Client: What is the target?

Consultant: A sigma-70 family RNA polymerase sigma factor from Pontibacillus, possibly just one domain of it.

Client: Here is its sequence: MELSSQQLNKIIQDERAKETFIEQLIKEYHQSITRLAFTYVKDQPLAEEVTQDVFLTCFHKIESFRNDSSIKTWLYRITINKSKDQLRKQKFIDLLPFQPDETIKK

And the starting nanobody: QVQLVESGGGLVQPGGSLRLSCAASGFTGSPYDVNWYRQVPGQGLEWVTSIDDEGDTFYADSVKGRFTVSRDNPKSTVSLQMNSLKPEDTGVYYCMAIILDDPITFHWGQGTQVTVSS

Predicted starting complex, target first:
Amino acid sequence: MELSSQQLNKIIQDERAKETFIEQLIKEYHQSITRLAFTYVKDQPLAEEVTQDVFLTCFHKIESFRNDSSIKTWLYRITINKSKDQLRKQKFIDLLPFQPDETIKK
Amino acid sequence: QVQLVESGGGLVQPGGSLRLSCAASGFTGSPYDVNWYRQVPGQGLEWVTSIDDEGDTFYADSVKGRFTVSRDNPKSTVSLQMNSLKPEDTGVYYCMAIILDDPITFHWGQGTQVTVSS
Repeated sequence: MELSSQQLNKIIQDERAKETFIEQLIKEYHQSITRLAFTYVKDQPLAEEVTQDVFLTCFHKIESFRNDSSIKTWLYRITINKSKDQLRKQKFIDLLPFQPDETIKK
Repeated sequence: QVQLVESGGGLVQPGGSLRLSCAASGFTGSPYDVNWYRQVPGQGLEWVTSIDDEGDTFYADSVKGRFTVSRDNPKSTVSLQMNSLKPEDTGVYYCMAIILDDPITFHWGQGTQVTVSS
């Protein structure tokens, strides 16, 4: 999916156009984003958590997208960055002398 | 044409060591993340370790403390030092690279056999 300058201008000016576009991105990329996240986090629930965070981030940042890359590559980079954040968070927890309450894990 | 070539596999006794190498070529200077997987006979692929383009490392619980992954960016190589090897480490080891270009691409090596047996 390509995002034209005309479509981007419409998204910036119209909240419903933004919502419709994000819904289209979810329909097209949800599965591939989840697979990419799983490639990093190796855990299906975490991959789904990353996927949700990716589309929330996309919703908040799409107005600042400037076509420096394709929309697909932009989404994939967000996914990779969020996945690495999850891995770094888990790595830090593993080093703590006291474990968090296991019932908190979702 | 991106190519990944694993090397360094072989037969080793339990408690021994091996050093695997993954040599990458066919792309110019793009950042890339590398994952090591292994295929154990009768099972699917198992993730072993990862090293990202910034040098951060991640390990499966089964290999933590025994395996060390590192990279040499000028040589476009990633190395996997495997110490205190066990029979359950036996398998075909594959490197997989994620090239952080536009578009992002994924590449697998051909694999190298590691056998840990008395």

Where is the site?

Consultant: On a mostly helical surface, where the target's Leu36, Tyr40, Tyr76 and Leu87 lie alongside positively charged Arg77, Lys84, Arg88 and Lys91. Numbering is sequential along each chain, not an antibody scheme. All structures and outcomes here come from computation, not experiment.

Client: The first candidate changes the binder's CDR3: aspartate 102 to glutamate and isoleucine 104 to leucine. Asp102 touches target Ser69 and hydrogen-bonds to Thr73; Ile104 rests on Tyr76. Does this disrupt association?

Consultant: Yes, severely, the predictions say. No reliable pose emerges, and neither edit can be singled out.

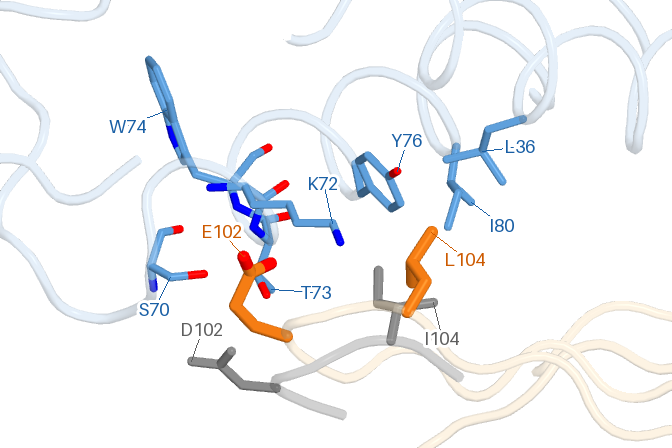
Aspartate 102 to glutamate and isoleucine 104 to leucine, overlaid on the earlier pose near Thr73 and Tyr76, with old side chains gray, new ones orange and target residues blue. Throughout, dashed lines are the polar contacts of just the one model drawn; the discussion ignores those that don't recur across predictions.

Client: In CDR2, Asp56 forms a salt bridge with target Arg88, and Thr57's backbone hydrogen-bonds to Lys91. Is aspartate 56 to glutamate with threonine 57 to valine an upgrade or a downgrade?

Consultant: A large predicted downgrade, with no dependable pose. The charge survives, so the added reach or lost hydroxyl may matter.

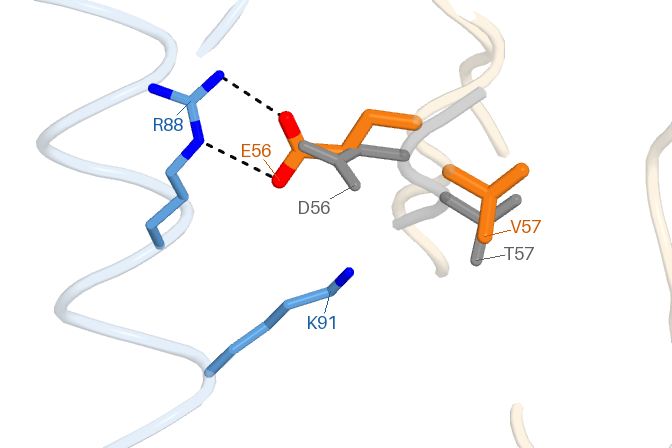
Aspartate 56 to glutamate and threonine 57 to valine, with target Arg88 and Lys91.

Client: CDR3's Ile98 lies against target Tyr40. Is binding lower or higher after isoleucine 98 to valine?

Consultant: Lower, as modelled. Valine still meets Tyr40, but the pose shifts: binder Phe58 gains contact with Arg88, while binder Asp33 stops packing against Tyr40. That rearrangement may be the cost.

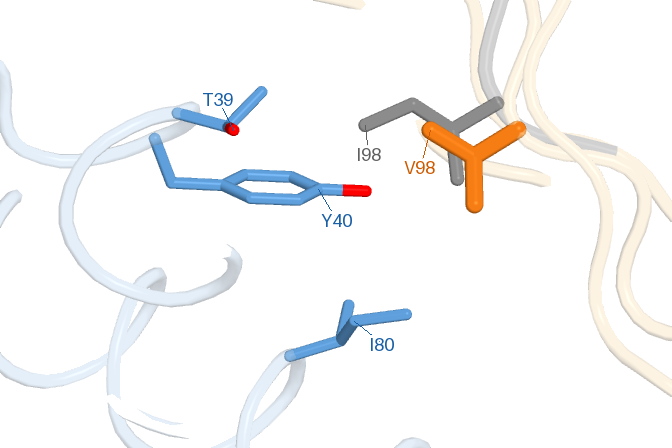
Isoleucine 98 to valine, with target Thr39, Tyr40 and Ile80.

Client: Now pair isoleucine 98 to valine with valine 34 to alanine, at a CDR1 position without steady target contact. Is association disrupted?

Consultant: No, it is predicted to be promoted, making this the best design so far. Val98 only grazes Tyr40 and Ile80, while binder Ile104 gains Ile80. Since Val98 alone does worse, Ala34 makes the difference here. It has no steady contact either, so perhaps it lets the loops settle differently.

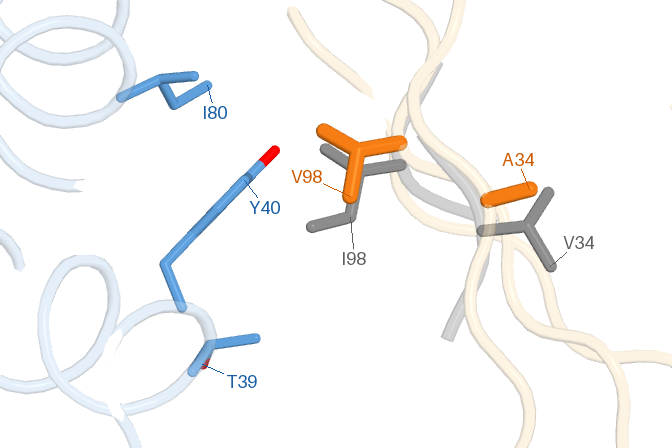
Valine 34 to alanine with isoleucine 98 to valine, in a view showing target Tyr40 and Ile80.

Client: Keeping both, is aspartate 52 to asparagine an upgrade or a downgrade? This CDR2 aspartate lies against target Lys84 and pairs with Arg88.

Consultant: A steep predicted downgrade, leaving no convincing pose. Asparagine may be a poor compromise, losing the salt bridge while remaining polar.

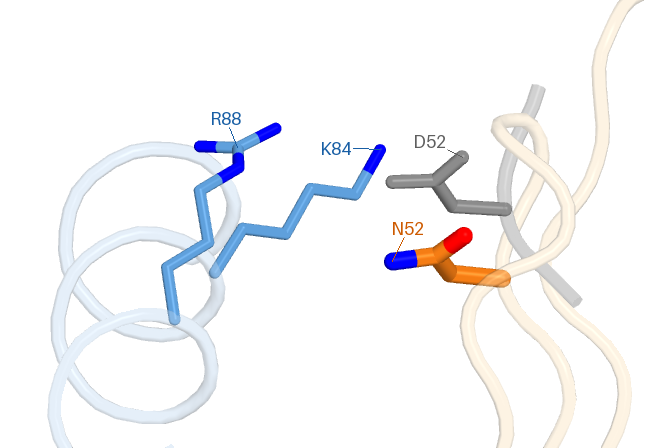
Aspartate 52 to asparagine, with target Lys84 and Arg88.

Client: Ile104 now nestles against target Thr73, Tyr76 and Ile80. Is binding lower or higher after isoleucine 104 to glycine?

Consultant: Much lower, by prediction. Glycine hardly reaches Tyr76, and binder Asp102 loses Ser69 and Thr73, though binder Pro103 gains Tyr76 and Phe106 gains Thr39. A hydrophobic side chain here probably anchors the loop.

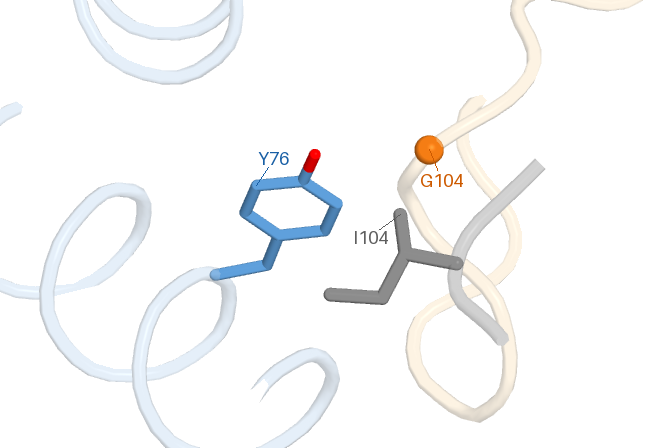
Isoleucine 104 to glycine by target Tyr76, with the old binder overlaid on the new pose.

Client: Does aspartate 101 to phenylalanine with isoleucine 104 to valine disrupt association? Asp101, also in CDR3, only brushes target Thr73; Ile104 holds the patch around Tyr76.

Consultant: Yes, badly, in the model, which finds no trustworthy pose. The bulky ring might disturb the loop, but the edits are not separated here.

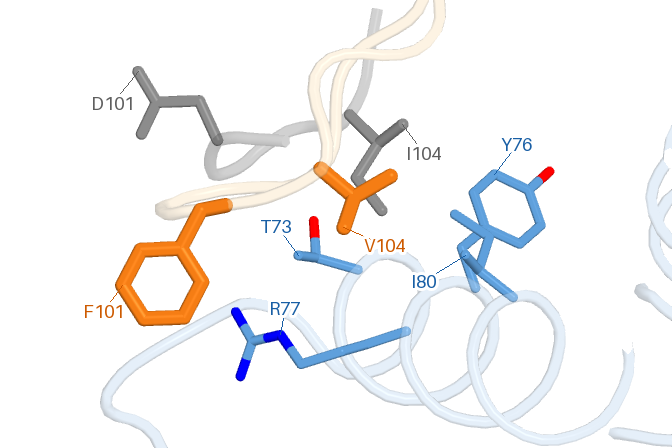
Aspartate 101 to phenylalanine and isoleucine 104 to valine, with target Thr73, Tyr76 and Ile80.

Client: CDR2's Asp53 pairs with target Lys84, and CDR3's Leu100 skims Arg77, Ile80 and Lys84. Is aspartate 53 to leucine with leucine 100 to isoleucine an upgrade or a downgrade?

Consultant: A predicted downgrade. Leu53 just grazes Lys84, and Ile100 grazes Arg77 and Lys84, although binder Ile104 gains Arg77. The lost salt bridge may contribute.

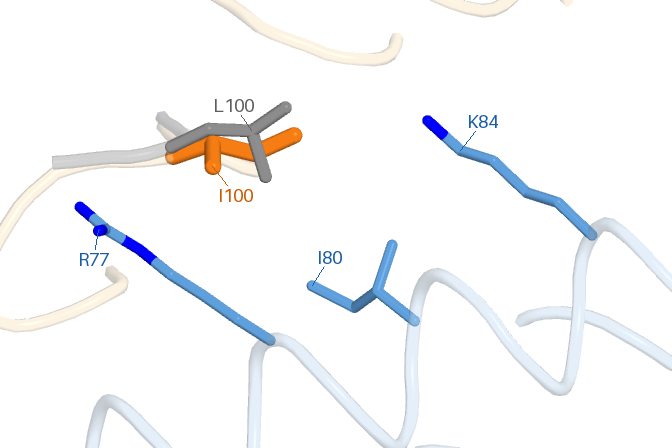
Leucine 100 to isoleucine, with target Arg77, Ile80 and Lys84.

Client: Is binding lower or higher after aspartate 102 to glutamine, at the contact with target Ser69 and Thr73?

Consultant: Far lower, as computed, with no reliable pose. Those hydroxyl-bearing residues may prefer a carboxylate, a stronger hydrogen-bond acceptor than an amide.

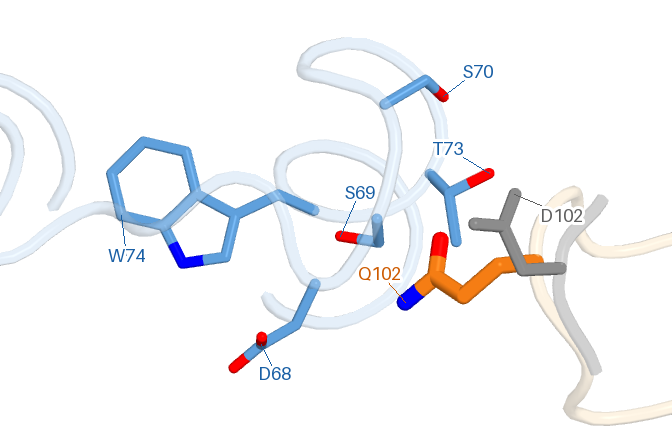
Aspartate 102 to glutamine, overlaid on the earlier pose near target Ser69 and Thr73.

Client: Does aspartate 102 to glutamate with isoleucine 104 to tyrosine disrupt association? The old pair spans target Ser69, Thr73, Tyr76 and Ile80.

Consultant: Yes, a severe disruption is predicted, without a credible pose. Tyrosine may crowd the helix, though it does not come alone.

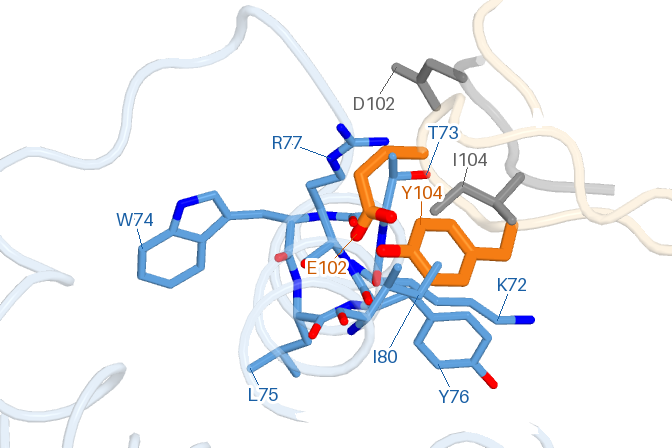
Aspartate 102 to glutamate and isoleucine 104 to tyrosine, overlaid on the earlier pose near target Thr73 and Tyr76.

Client: Asp56 pairs with target Arg88, and CDR3's Pro103 lightly touches Thr73. Is aspartate 56 to asparagine with proline 103 to alanine an upgrade or a downgrade?

Consultant: A major predicted downgrade. Both new residues only brush those partners, and binder Asp102 loses Ser69 and Thr73. Lost charge and a looser loop could both contribute.

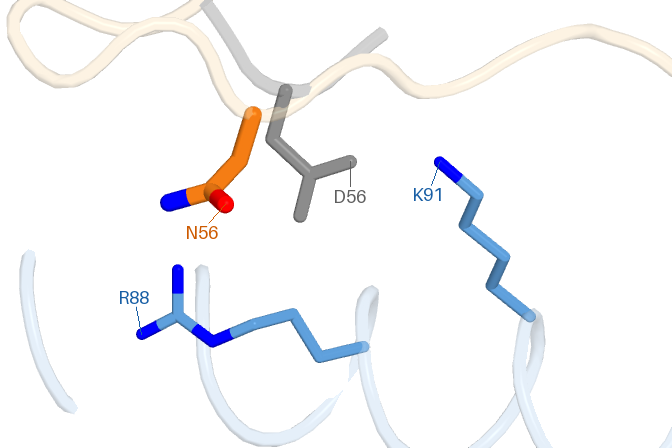
Aspartate 56 to asparagine, with target Arg88 and Lys91.

Client: CDR2's Phe58 sits on target Leu87. Is binding lower or higher after phenylalanine 58 to valine?

Consultant: Much lower, the model suggests. Valine still reaches Leu87, but binder Glu54 loses its salt bridge with Arg88. The larger ring probably helps hold CDR2 in place.

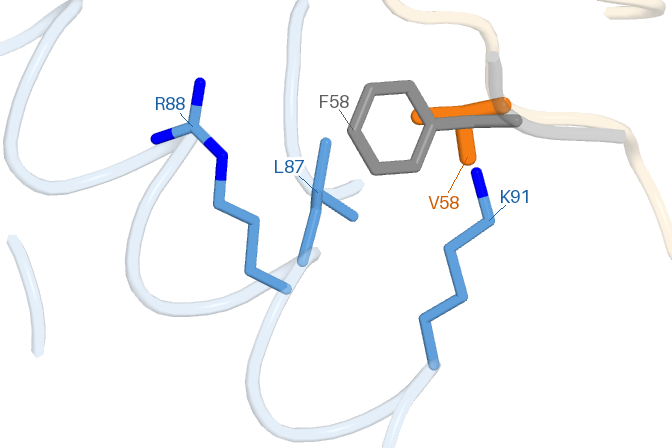
Phenylalanine 58 to valine, with target Leu87, Arg88 and Lys91.

Client: Does aspartate 52 to leucine, at the contact with target Lys84 and Arg88, disrupt association?

Consultant: No, it is predicted to be promoted, and this becomes the best design so far. Leucine keeps the packing on Lys84 without the Arg88 salt bridge. Binder Glu54 replaces Asp53 in pairing with Lys84, and binder Leu100 settles onto Ile80. Leucine probably suits lysine's hydrocarbon stem, compensating for the lost charge as asparagine cannot.

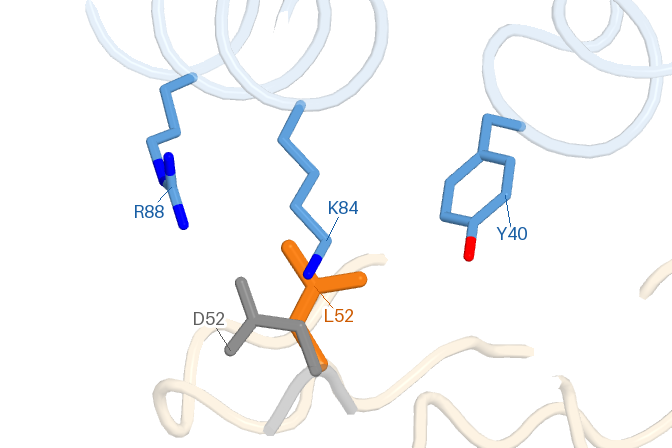
Aspartate 52 to leucine, with target Tyr40, Lys84 and Arg88.

Client: With Leu52 kept, Ile104 contacts target Thr73, Tyr76, Arg77 and Ile80. Is isoleucine 104 to valine an upgrade or a downgrade?

Consultant: Neither; a predicted sideways move, so Ile104 stays. Valine retains only Tyr76, but binder Leu52 gains Tyr40 and binder Asp101's backbone hydrogen-bonds to Arg77, perhaps offsetting the loss.

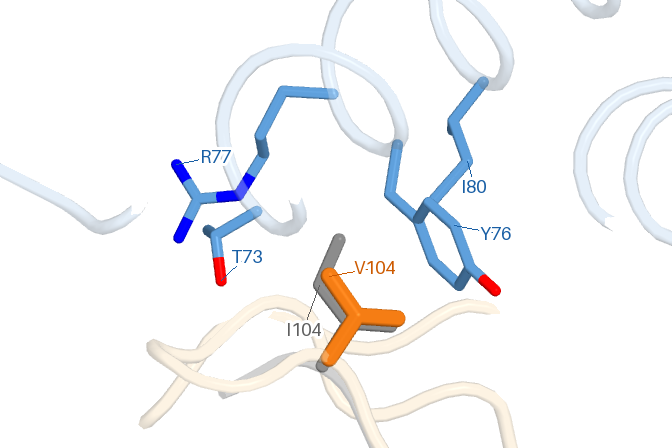
Isoleucine 104 to valine, with target Thr73, Tyr76, Arg77 and Ile80.

Client: Is binding lower or higher after aspartate 102 to glutamate alone, beside target Ser69 and Thr73?

Consultant: Essentially the same, as modelled, so Asp102 stays. Glutamate keeps both contacts and the hydrogen bond. The earlier failures containing it may therefore reflect the edits at 104, or the absence of Leu52.

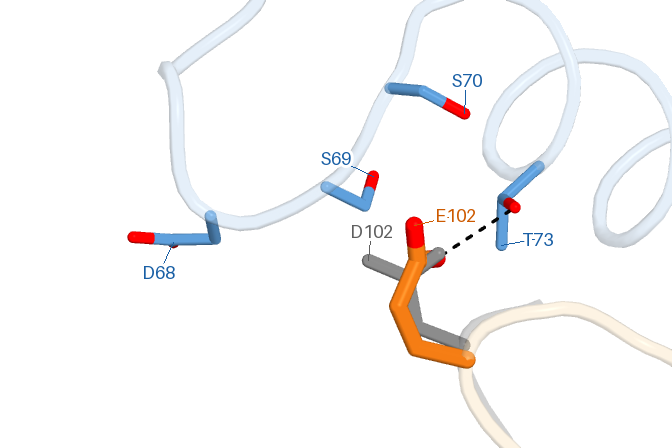
Aspartate 102 to glutamate, with target Ser69 and Thr73.

Client: CDR1's Asp33 hydrogen-bonds to target Tyr40 and pairs with Lys84; Asp56 pairs with Arg88. Does aspartate 33 to phenylalanine with aspartate 56 to asparagine disrupt association?

Consultant: Yes, heavily, by prediction, and no dependable pose remains. Removing two acids facing a positive surface is a plausible cause.

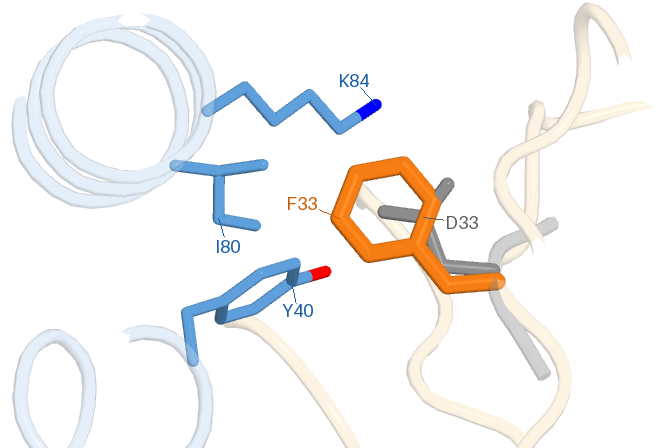
Aspartate 33 to phenylalanine, overlaid on the earlier pose near target Tyr40, Ile80 and Lys84.

Client: Which design is best overall?

Consultant: The one carrying valine 34 to alanine, aspartate 52 to leucine and isoleucine 98 to valine. Its modelled interface is confident, and it is predicted to bind far better than the start: QVQLVESGGGLVQPGGSLRLSCAASGFTGSPYDANWYRQVPGQGLEWVTSILDEGDTFYADSVKGRFTVSRDNPKSTVSLQMNSLKPEDTGVYYCMAVILDDPITFHWGQGTQVTVSS

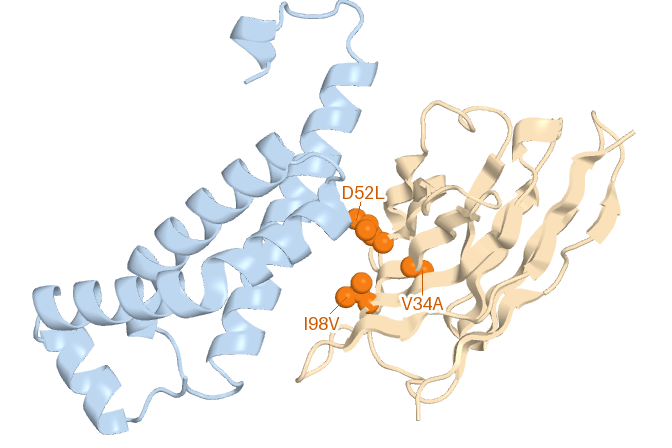
The final complex, target pale blue and binder pale orange, with side chains that differ from the start as orange spheres.

Client: So what does this target want?

Consultant: The predictions favor acids at binder positions 33, 54 and 56, facing target Lys84 and Arg88, with leucine at 52 against Lys84 and phenylalanine at 58 on Leu87. In CDR3, they favor a carboxylate at 102 for Ser69 and Thr73, and isoleucine or valine at 104 on Tyr76. Binder Trp47, Leu100 and Phe106 add packing on target Lys42, Ile80 and Leu36, respectively. Valine at 98 is favored only alongside alanine at 34.

They argue against asparagine at 52, valine at 58, glutamine at 102 and glycine at 104. Replacing the acids at 33, 53 or 56, or putting leucine or tyrosine at 104, also looks risky, though that evidence comes only from paired edits.